Scientist: The target is a DUF1330 domain-containing protein from Actinomycetes: MAITLCVLLWAAEGEGETLGAYESDVLTLVPAHGGRVLQRVTNVAHTDDAAHGGVQPTEVQIIEMPDEDALAAYIADPARAGRLDVRERAVARTEILRVRPVD

The starting binder is a nanobody, numbered sequentially rather than by an antibody scheme: DVQLVESGGGLVQPGGSLRLSCAASGFTGDIDLEGWFRQAPGKEREFIGAILWSIDKIFYAISEKGRFTISRDNSKNTLYLQMNSLRPEDTAVYYCAKLRWSIGSPDAEYVYWGQGTLVTVSS

Co-folded model of the target and the binder:
Amino acid sequence: MAITLCVLLWAAEGEGETLGAYESDVLTLVPAHGGRVLQRVTNVAHTDDAAHGGVQPTEVQIIEMPDEDALAAYIADPARAGRLDVRERAVARTEILRVRPVD
Amino acid sequence: DVQLVESGGGLVQPGGSLRLSCAASGFTGDIDLEGWFRQAPGKEREFIGAILWSIDKIFYAISEKGRFTISRDNSKNTLYLQMNSLRPEDTAVYYCAKLRWSIGSPDAEYVYWGQGTLVTVSS
């Protein structure tokens, strides 16, 4: 069963560019596991000011994976796992929803 | 909470072997990845390899070059790092880490680190 996820990401204070670069790198792995990045957007209201970064996400992604095994393999991909220090520095919070298109 | 306890570090001569252990406990997410990292003095933390518990699959960093082997003991909930043919360049603090990944949780992707165990390779 195909899986569609809505991923919301909050950059750590001052790390908006680092979050963007990190996500650009790891999202290249999604097609390698049979998935697709359906949409990737950044919050136009985002600033370096902590007042905005604490409430609203920095980035939102809609990702599709072909099944649960493919999702697990993407999460565990060595190229992704090798960047966990970067992720910990750049990403303050992540929320993930399982979603479906509205027809 | 997730608890990670490393052990097995110490002083060893070049060419020697060590086996590190990581005893793990705590909450399990939808996807759990546990693995080993190391940090030599003055260097960035370096990924060694990890196991994805749900499918019992092990992944290694390309630079690992076959000297290190990850294994697990399900009855003890323990992850091992077998290190062979040790070199002075392998001197580092070795960390066990767990990535918890859970849809719908307040922090859907989170990394836990152990305290580290020192490995010194010296003649």

Where do they meet?

Colleague: The site combines a helical stretch of the target, Glu68 to Glu88, with strand residues Leu5 and Arg93 to Arg98. The binder's CDR1, CDR2 and framework lie against the helices, while CDR3 reaches both helices and strands. All structures here, and all verdicts on whether binding rises, falls or holds, are computed rather than measured.

Scientist: What does P106Y do in CDR3, where Pro106 only grazes target Arg93, Thr94 and Glu95?

Colleague: It is predicted to be very harmful, and the candidate has no reliable pose. Proline restricts the backbone, so it may help shape the loop.

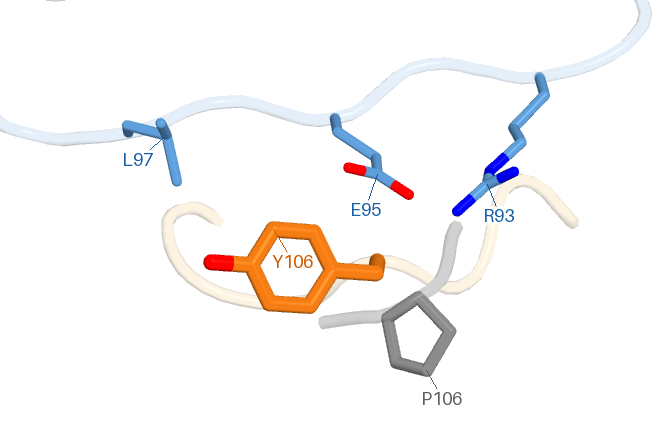
P106Y near target Arg93, Glu95 and Leu97, with the old side chain gray, the new one orange and target residues blue. Dashes in these pictures mark polar contacts in a single prediction; the discussion ignores those that don't recur across predictions.

Scientist: What about P106R with A108Y? Binder Ala108 sits against target Thr94, Glu95 and Ile96, sharing a backbone hydrogen bond with Thr94.

Colleague: That pair is computed to be strongly unfavorable. Its contacts are uncertain, but tyrosine may be too bulky so close to the strand.

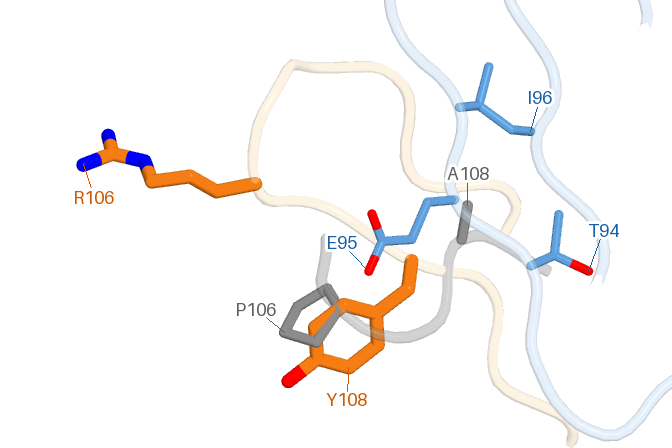
P106R and A108Y beside target Thr94, Glu95 and Ile96.

Scientist: Suppose A108Q comes with F59Y, in CDR2, where Phe59 rests on target Ala76 and Pro78.

Colleague: This candidate is less likely to bind, by the model, and cannot be placed with confidence. Both substitutions add polar groups at packed positions, and either could be responsible.

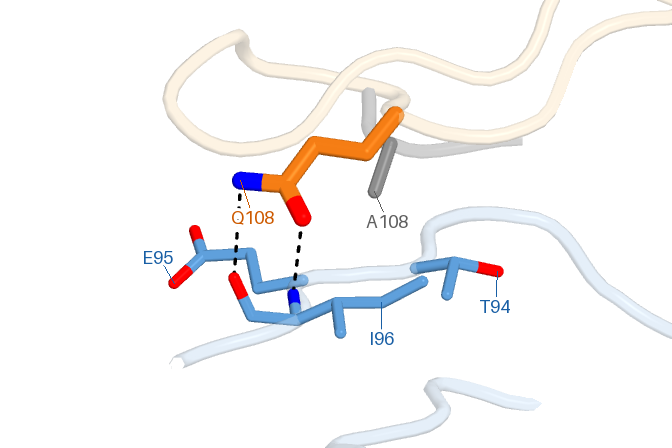
A108Q beside target Thr94, Glu95 and Ile96.

Scientist: And L99V alone? Leu99, in CDR3, contacts target Leu84.

Colleague: It is predicted to be deleterious. No dependable pose emerges, though the shorter valine might fall short of that hydrophobic partner.

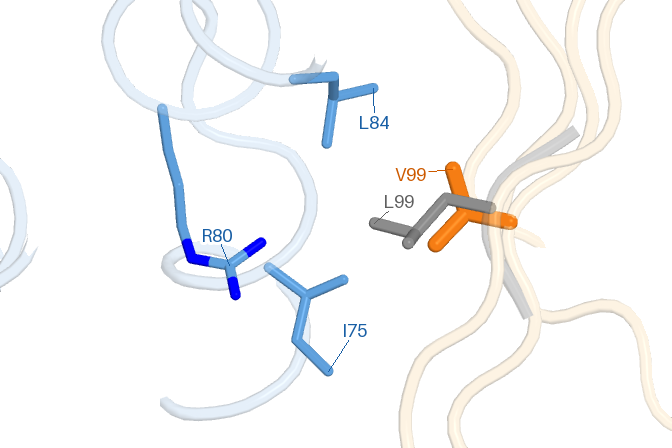
L99V with target Ile75, Arg80 and Leu84.

Scientist: How does P106N fare, replacing the proline that skims the strand?

Colleague: It is computed to be unfavorable, with the placement unresolved. Since both tyrosine and asparagine lose ground here, proline's backbone constraint may be what matters.

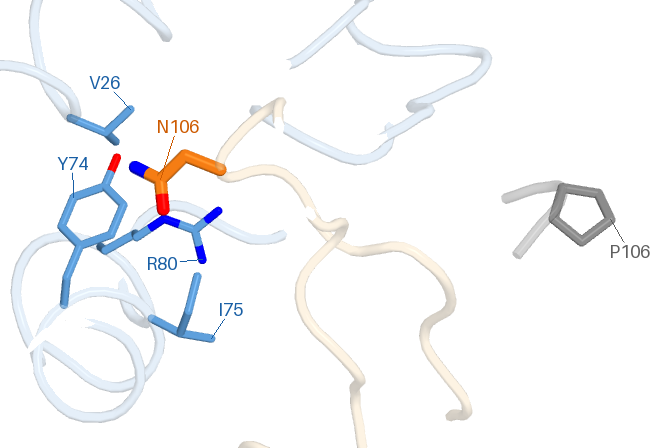
P106N laid onto the earlier design's pose, with target Val26, Tyr74, Ile75 and Arg80.

Scientist: Take F59W with I103W. Binder Phe59 lies on the helices, and Ile103, in CDR3, touches target Leu5, Ile96, Leu97 and Arg98.

Colleague: Together they are predicted to be harmful. Without a trustworthy structure, crowding by either tryptophan is only a guess.

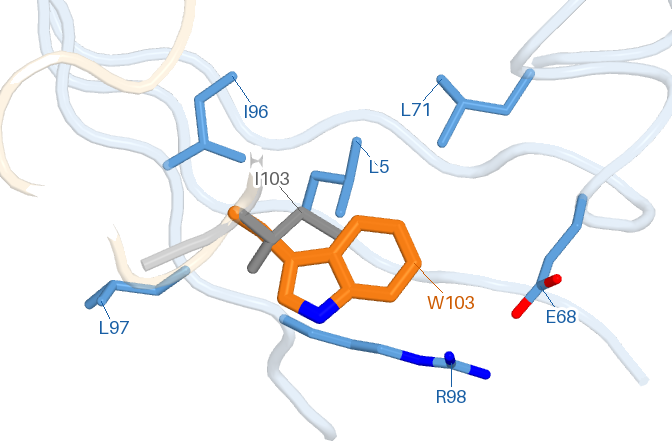
I103W among target Leu5, Leu71, Ile96, Leu97 and Arg98.

Scientist: What of P106D with A108H, both along the target's Thr94 and Glu95?

Colleague: The model makes this candidate far less likely to bind and leaves its pose unsettled. Proline's rigidity goes, and histidine may not fit alanine's space.

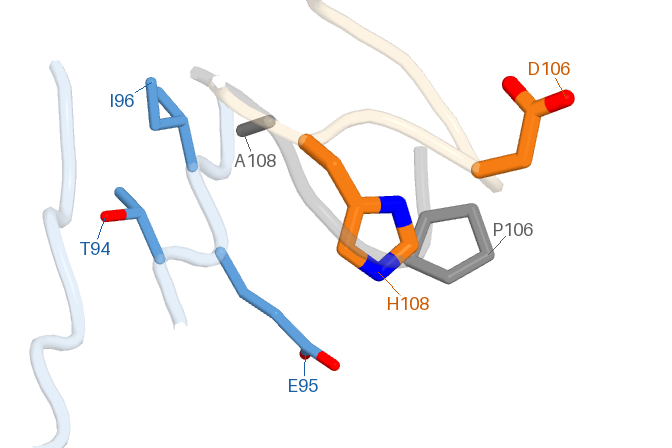
P106D and A108H near target Thr94, Glu95 and Ile96.

Scientist: And I103L with A108D? Both original residues touch target Ile96.

Colleague: They are predicted to be strongly deleterious. No contacts can be trusted, but aspartate could repel target Glu95, and leucine branches differently from isoleucine.

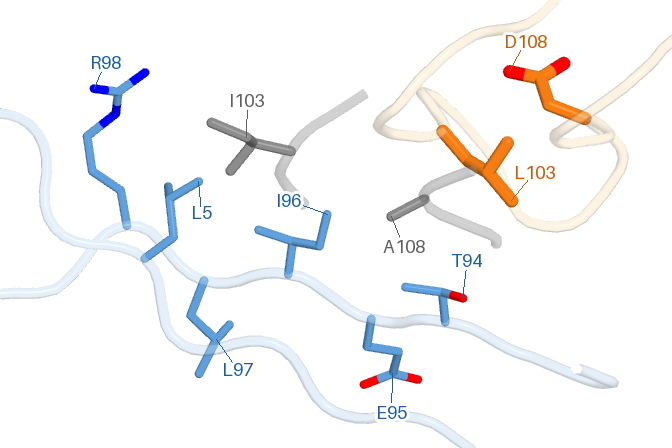
I103L and A108D laid onto the earlier design's pose, with target Leu5 and Thr94 through Arg98.

Scientist: Suppose I103L, at the strands, is paired with I31V. Ile31, in CDR1, nestles against target Leu71, Ala72 and Ile75.

Colleague: That is computed to be very unfavorable, again without a firm pose. Both substitutions stay hydrophobic, which suggests that exact shape matters at one position or both.

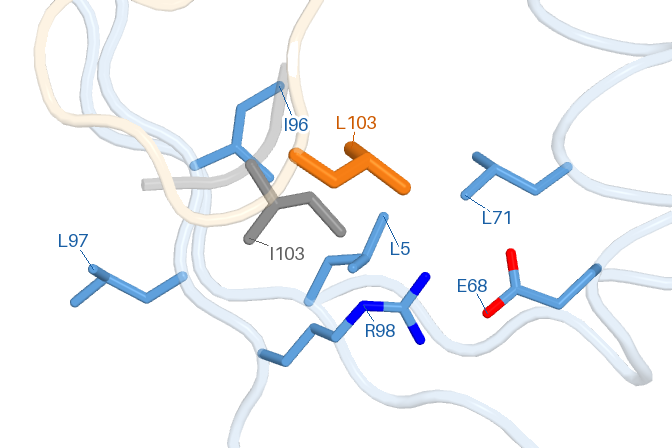
I103L among target Leu5, Leu71, Ile96, Leu97 and Arg98.

Scientist: What about I55R? Ile55, in CDR2, has no consistent contact with the target.

Colleague: It is predicted to be highly beneficial, and this candidate replaces the start as the current lead. Arg55 forms salt bridges with target Glu68 and Asp69 and leans on Ala72. Its long, positive side chain apparently reaches an acidic patch that isoleucine cannot use.

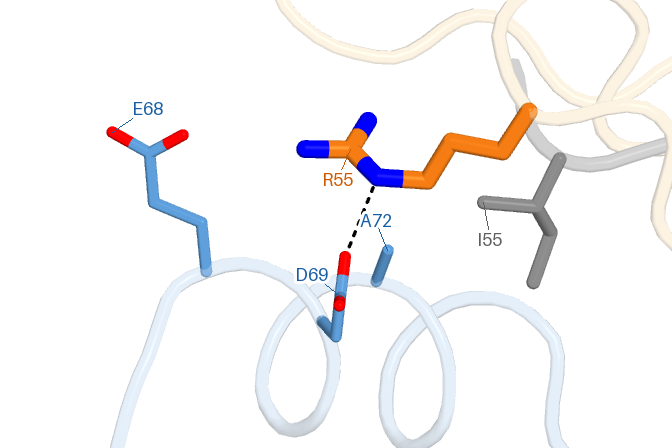
I55R with target Glu68, Asp69 and Ala72.

Scientist: On that lead, how do L99F and E109I fare? Binder Leu99 now just brushes target Ile75 and Arg80. Glu109, in CDR3, forms salt bridges with target Arg80 and Arg87, plus a backbone hydrogen bond to Arg87.

Colleague: They are predicted to be very harmful, leaving no credible pose. Isoleucine cannot pair with the arginines, a plausible cost, though phenylalanine's bulk may contribute.

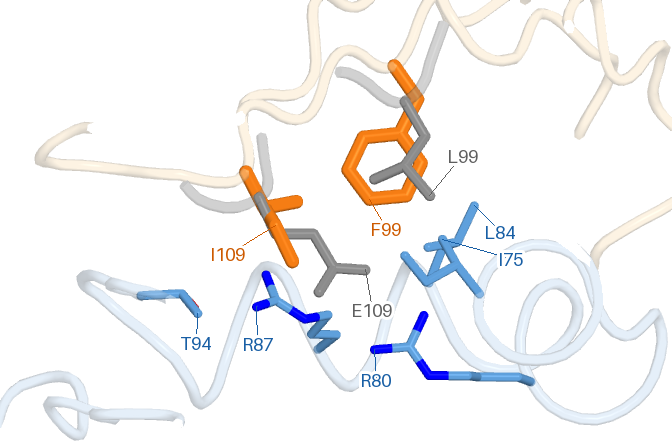
L99F and E109I with target Ile75, Arg80, Leu84 and Arg87.

Scientist: And E109D, at those same arginines, with G104L? Binder Gly104 makes a backbone-to-backbone hydrogen bond with target Ile96.

Colleague: This candidate is much less likely to bind, by the model, and its geometry is uncertain. Aspartate keeps the charge with less reach, while leucine may distort a backbone suited to glycine.

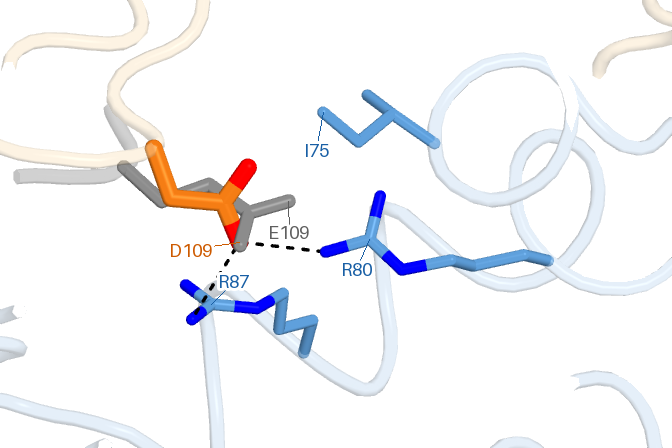
E109D with target Ile75, Arg80 and Arg87.

Scientist: What happens with R100V and Y110K? Neither original CDR3 residue steadily touches the target.

Colleague: The pair is predicted to be helpful and joins I55R in the current lead. Neither new residue makes steady contact either. Binder Leu99 regains target Leu84, while framework Arg45 loses its packing and salt bridge with target Asp85. Those shifts don't clearly explain the gain.

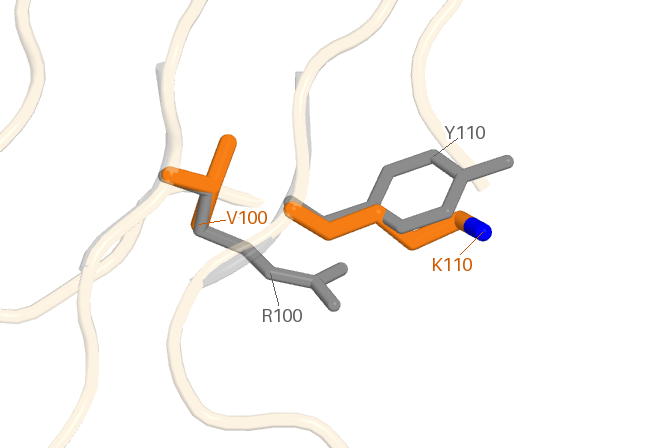
R100V and Y110K, with no target residue close enough to draw.

Scientist: How about I31Y, where isoleucine meets target Leu71, Ala72 and Ile75?

Colleague: It is computed to be unfavorable. Tyrosine keeps those partners, but binder Ile103 loses target Ile96, so the ring may nudge CDR3 out of position.

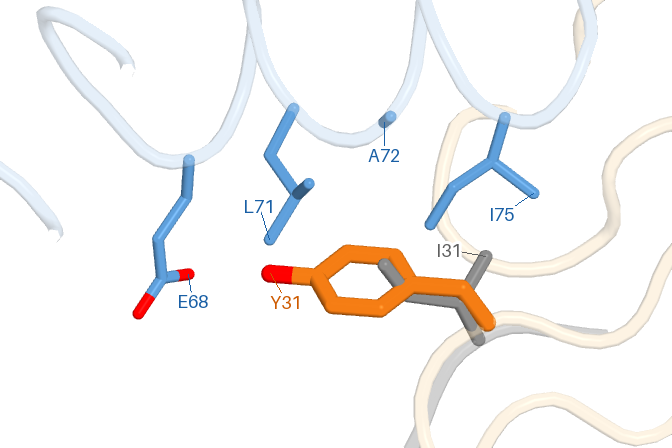
I31Y with target Glu68, Leu71, Ala72 and Ile75.

Scientist: Consider W53P with W101V. Trp53, in CDR2, has no lasting contact, whereas Trp101, in CDR3, lies against target Leu5, Leu71, Ile75 and Ile96.

Colleague: The candidate is more likely to bind, by the model, so both enter the current lead. Val101 retains only target Ile75. Binder Val111 gains contact with target Glu88, and binder Ala108 stops packing against target Thr94. Contacts alone don't account for this. Proline might stiffen CDR2, or valine relieve crowding, but the effects aren't separated.

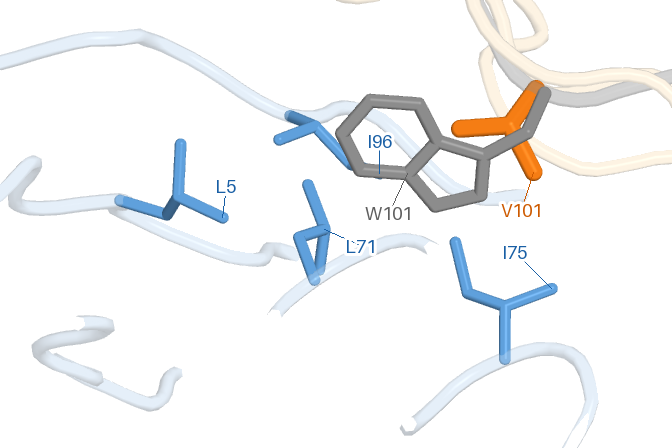
W101V with target Leu5, Leu71, Ile75 and Ile96.

Scientist: What about I103F with P106D? In this lead, Ile103 touches target Ile96, and Pro106's backbone hydrogen-bonds to target Arg93.

Colleague: They are predicted to be deleterious. Both contacts survive, Phe103 adds target Leu71, and binder Asp107 gains a hydrogen bond to the backbone of target Thr94. A looser loop or an awkwardly fitting ring may outweigh those additions.

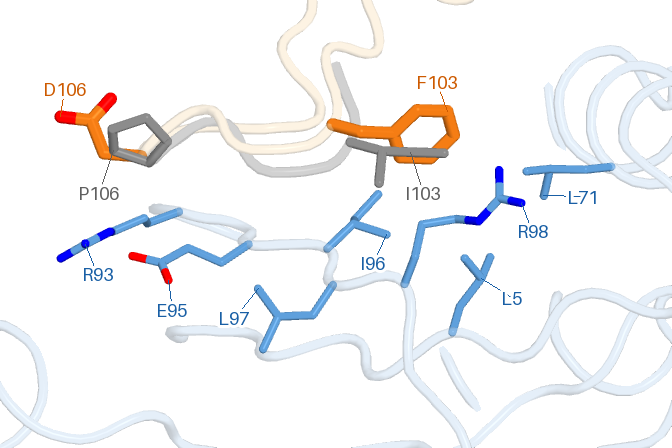
I103F and P106D with target Leu71, Arg93, Glu95 and Ile96.

Scientist: And I31Y with P106L, changing the isoleucine on the helix and the proline bonded to target Arg93?

Colleague: That combination is computed to be strongly unfavorable. Both positions keep their partners, but binder Val111 loses target Glu88. Losing proline may compound the cost of tyrosine.

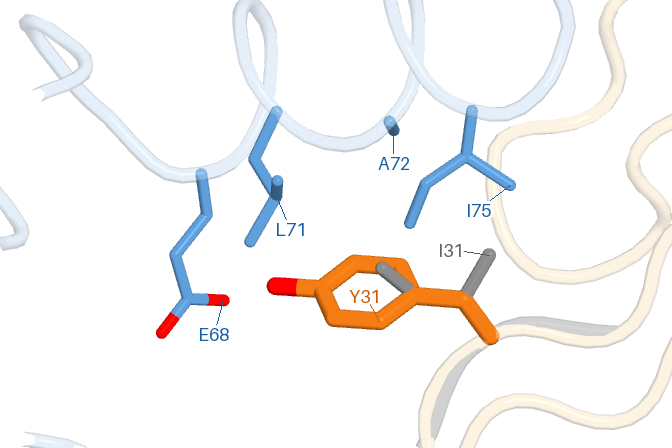
I31Y beside target Glu68, Leu71, Ala72 and Ile75.

Scientist: What does S102T do? Ser102, in CDR3, makes no stable target contact.

Colleague: It is predicted to be roughly neutral, and the current lead stays. Threonine makes no stable contact either, probably why its extra methyl matters little.

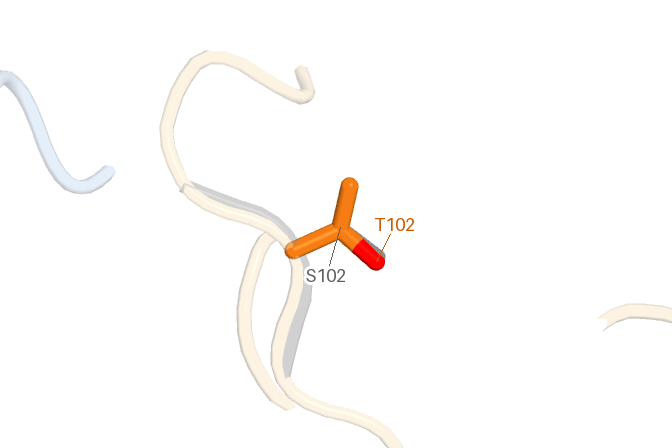
S102T, with no target residue near enough to show.

Scientist: How about I31Y with I103F, replacing the isoleucines on the target's helix and its Ile96?

Colleague: They are predicted to be very harmful. Both keep their packing, Tyr31 adds a hydrogen bond to target Glu68, and Phe103 reaches target Leu71, but binder Val111 loses target Glu88. With both rings against Leu71, crowding is plausible.

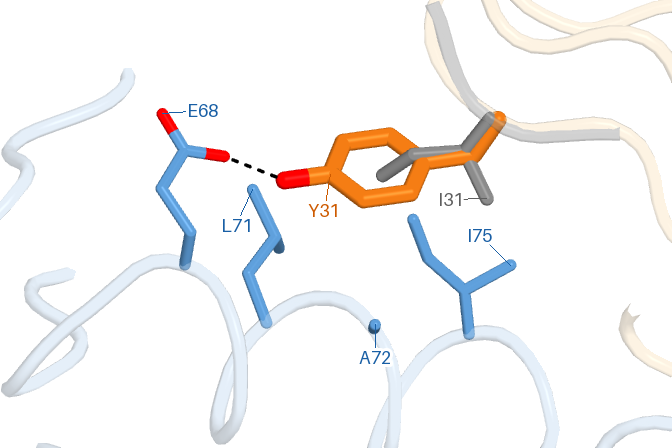
I31Y near target Glu68, Leu71, Ala72 and Ile75.

Scientist: Which candidate comes out best overall?

Colleague: The one carrying W53P, I55R, R100V, W101V and Y110K. It has a confidently modelled interface and is predicted to be far more likely to bind than the start: DVQLVESGGGLVQPGGSLRLSCAASGFTGDIDLEGWFRQAPGKEREFIGAILPSRDKIFYAISEKGRFTISRDNSKNTLYLQMNSLRPEDTAVYYCAKLVVSIGSPDAEKVYWGQGTLVTVSS

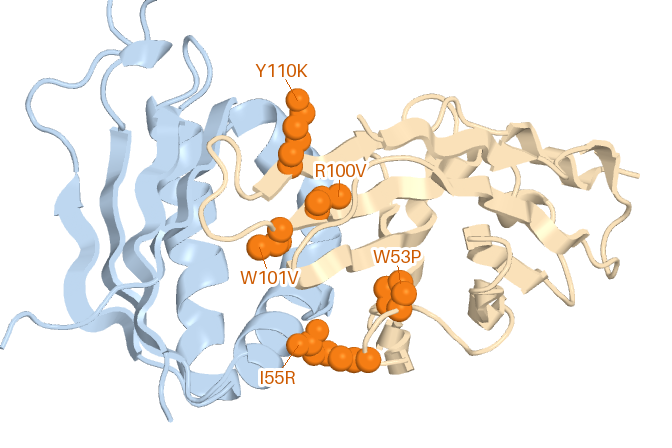
The whole final complex, with the target pale blue, the binder pale orange and side chains that differ from the start as orange spheres.

Scientist: So what does this target want from a binder?

Colleague: The predictions favor matched charges: binder Arg55 against target Glu68 and Asp69, the clearest single gain, and binder Glu109 against target Arg80 and Arg87. They favor hydrophobic cover on the helices, from the binder's aliphatic Ile31, Leu33, Leu52, Leu99 and Val101 and its aromatic Phe37, Phe47, Phe59 and Trp113. Along the target's strand, they favor binder Ile103 for packing, with Gly104, Pro106 and a small Ala108 making backbone hydrogen bonds.

In the binder, they argue against replacing Pro106, shortening Leu99 or putting tyrosine at position 31. Changing Phe59, Ile103, Gly104, Ala108 or Glu109 also looks risky, although that evidence comes only from paired substitutions. Larger rings can add contacts here without improving predicted binding.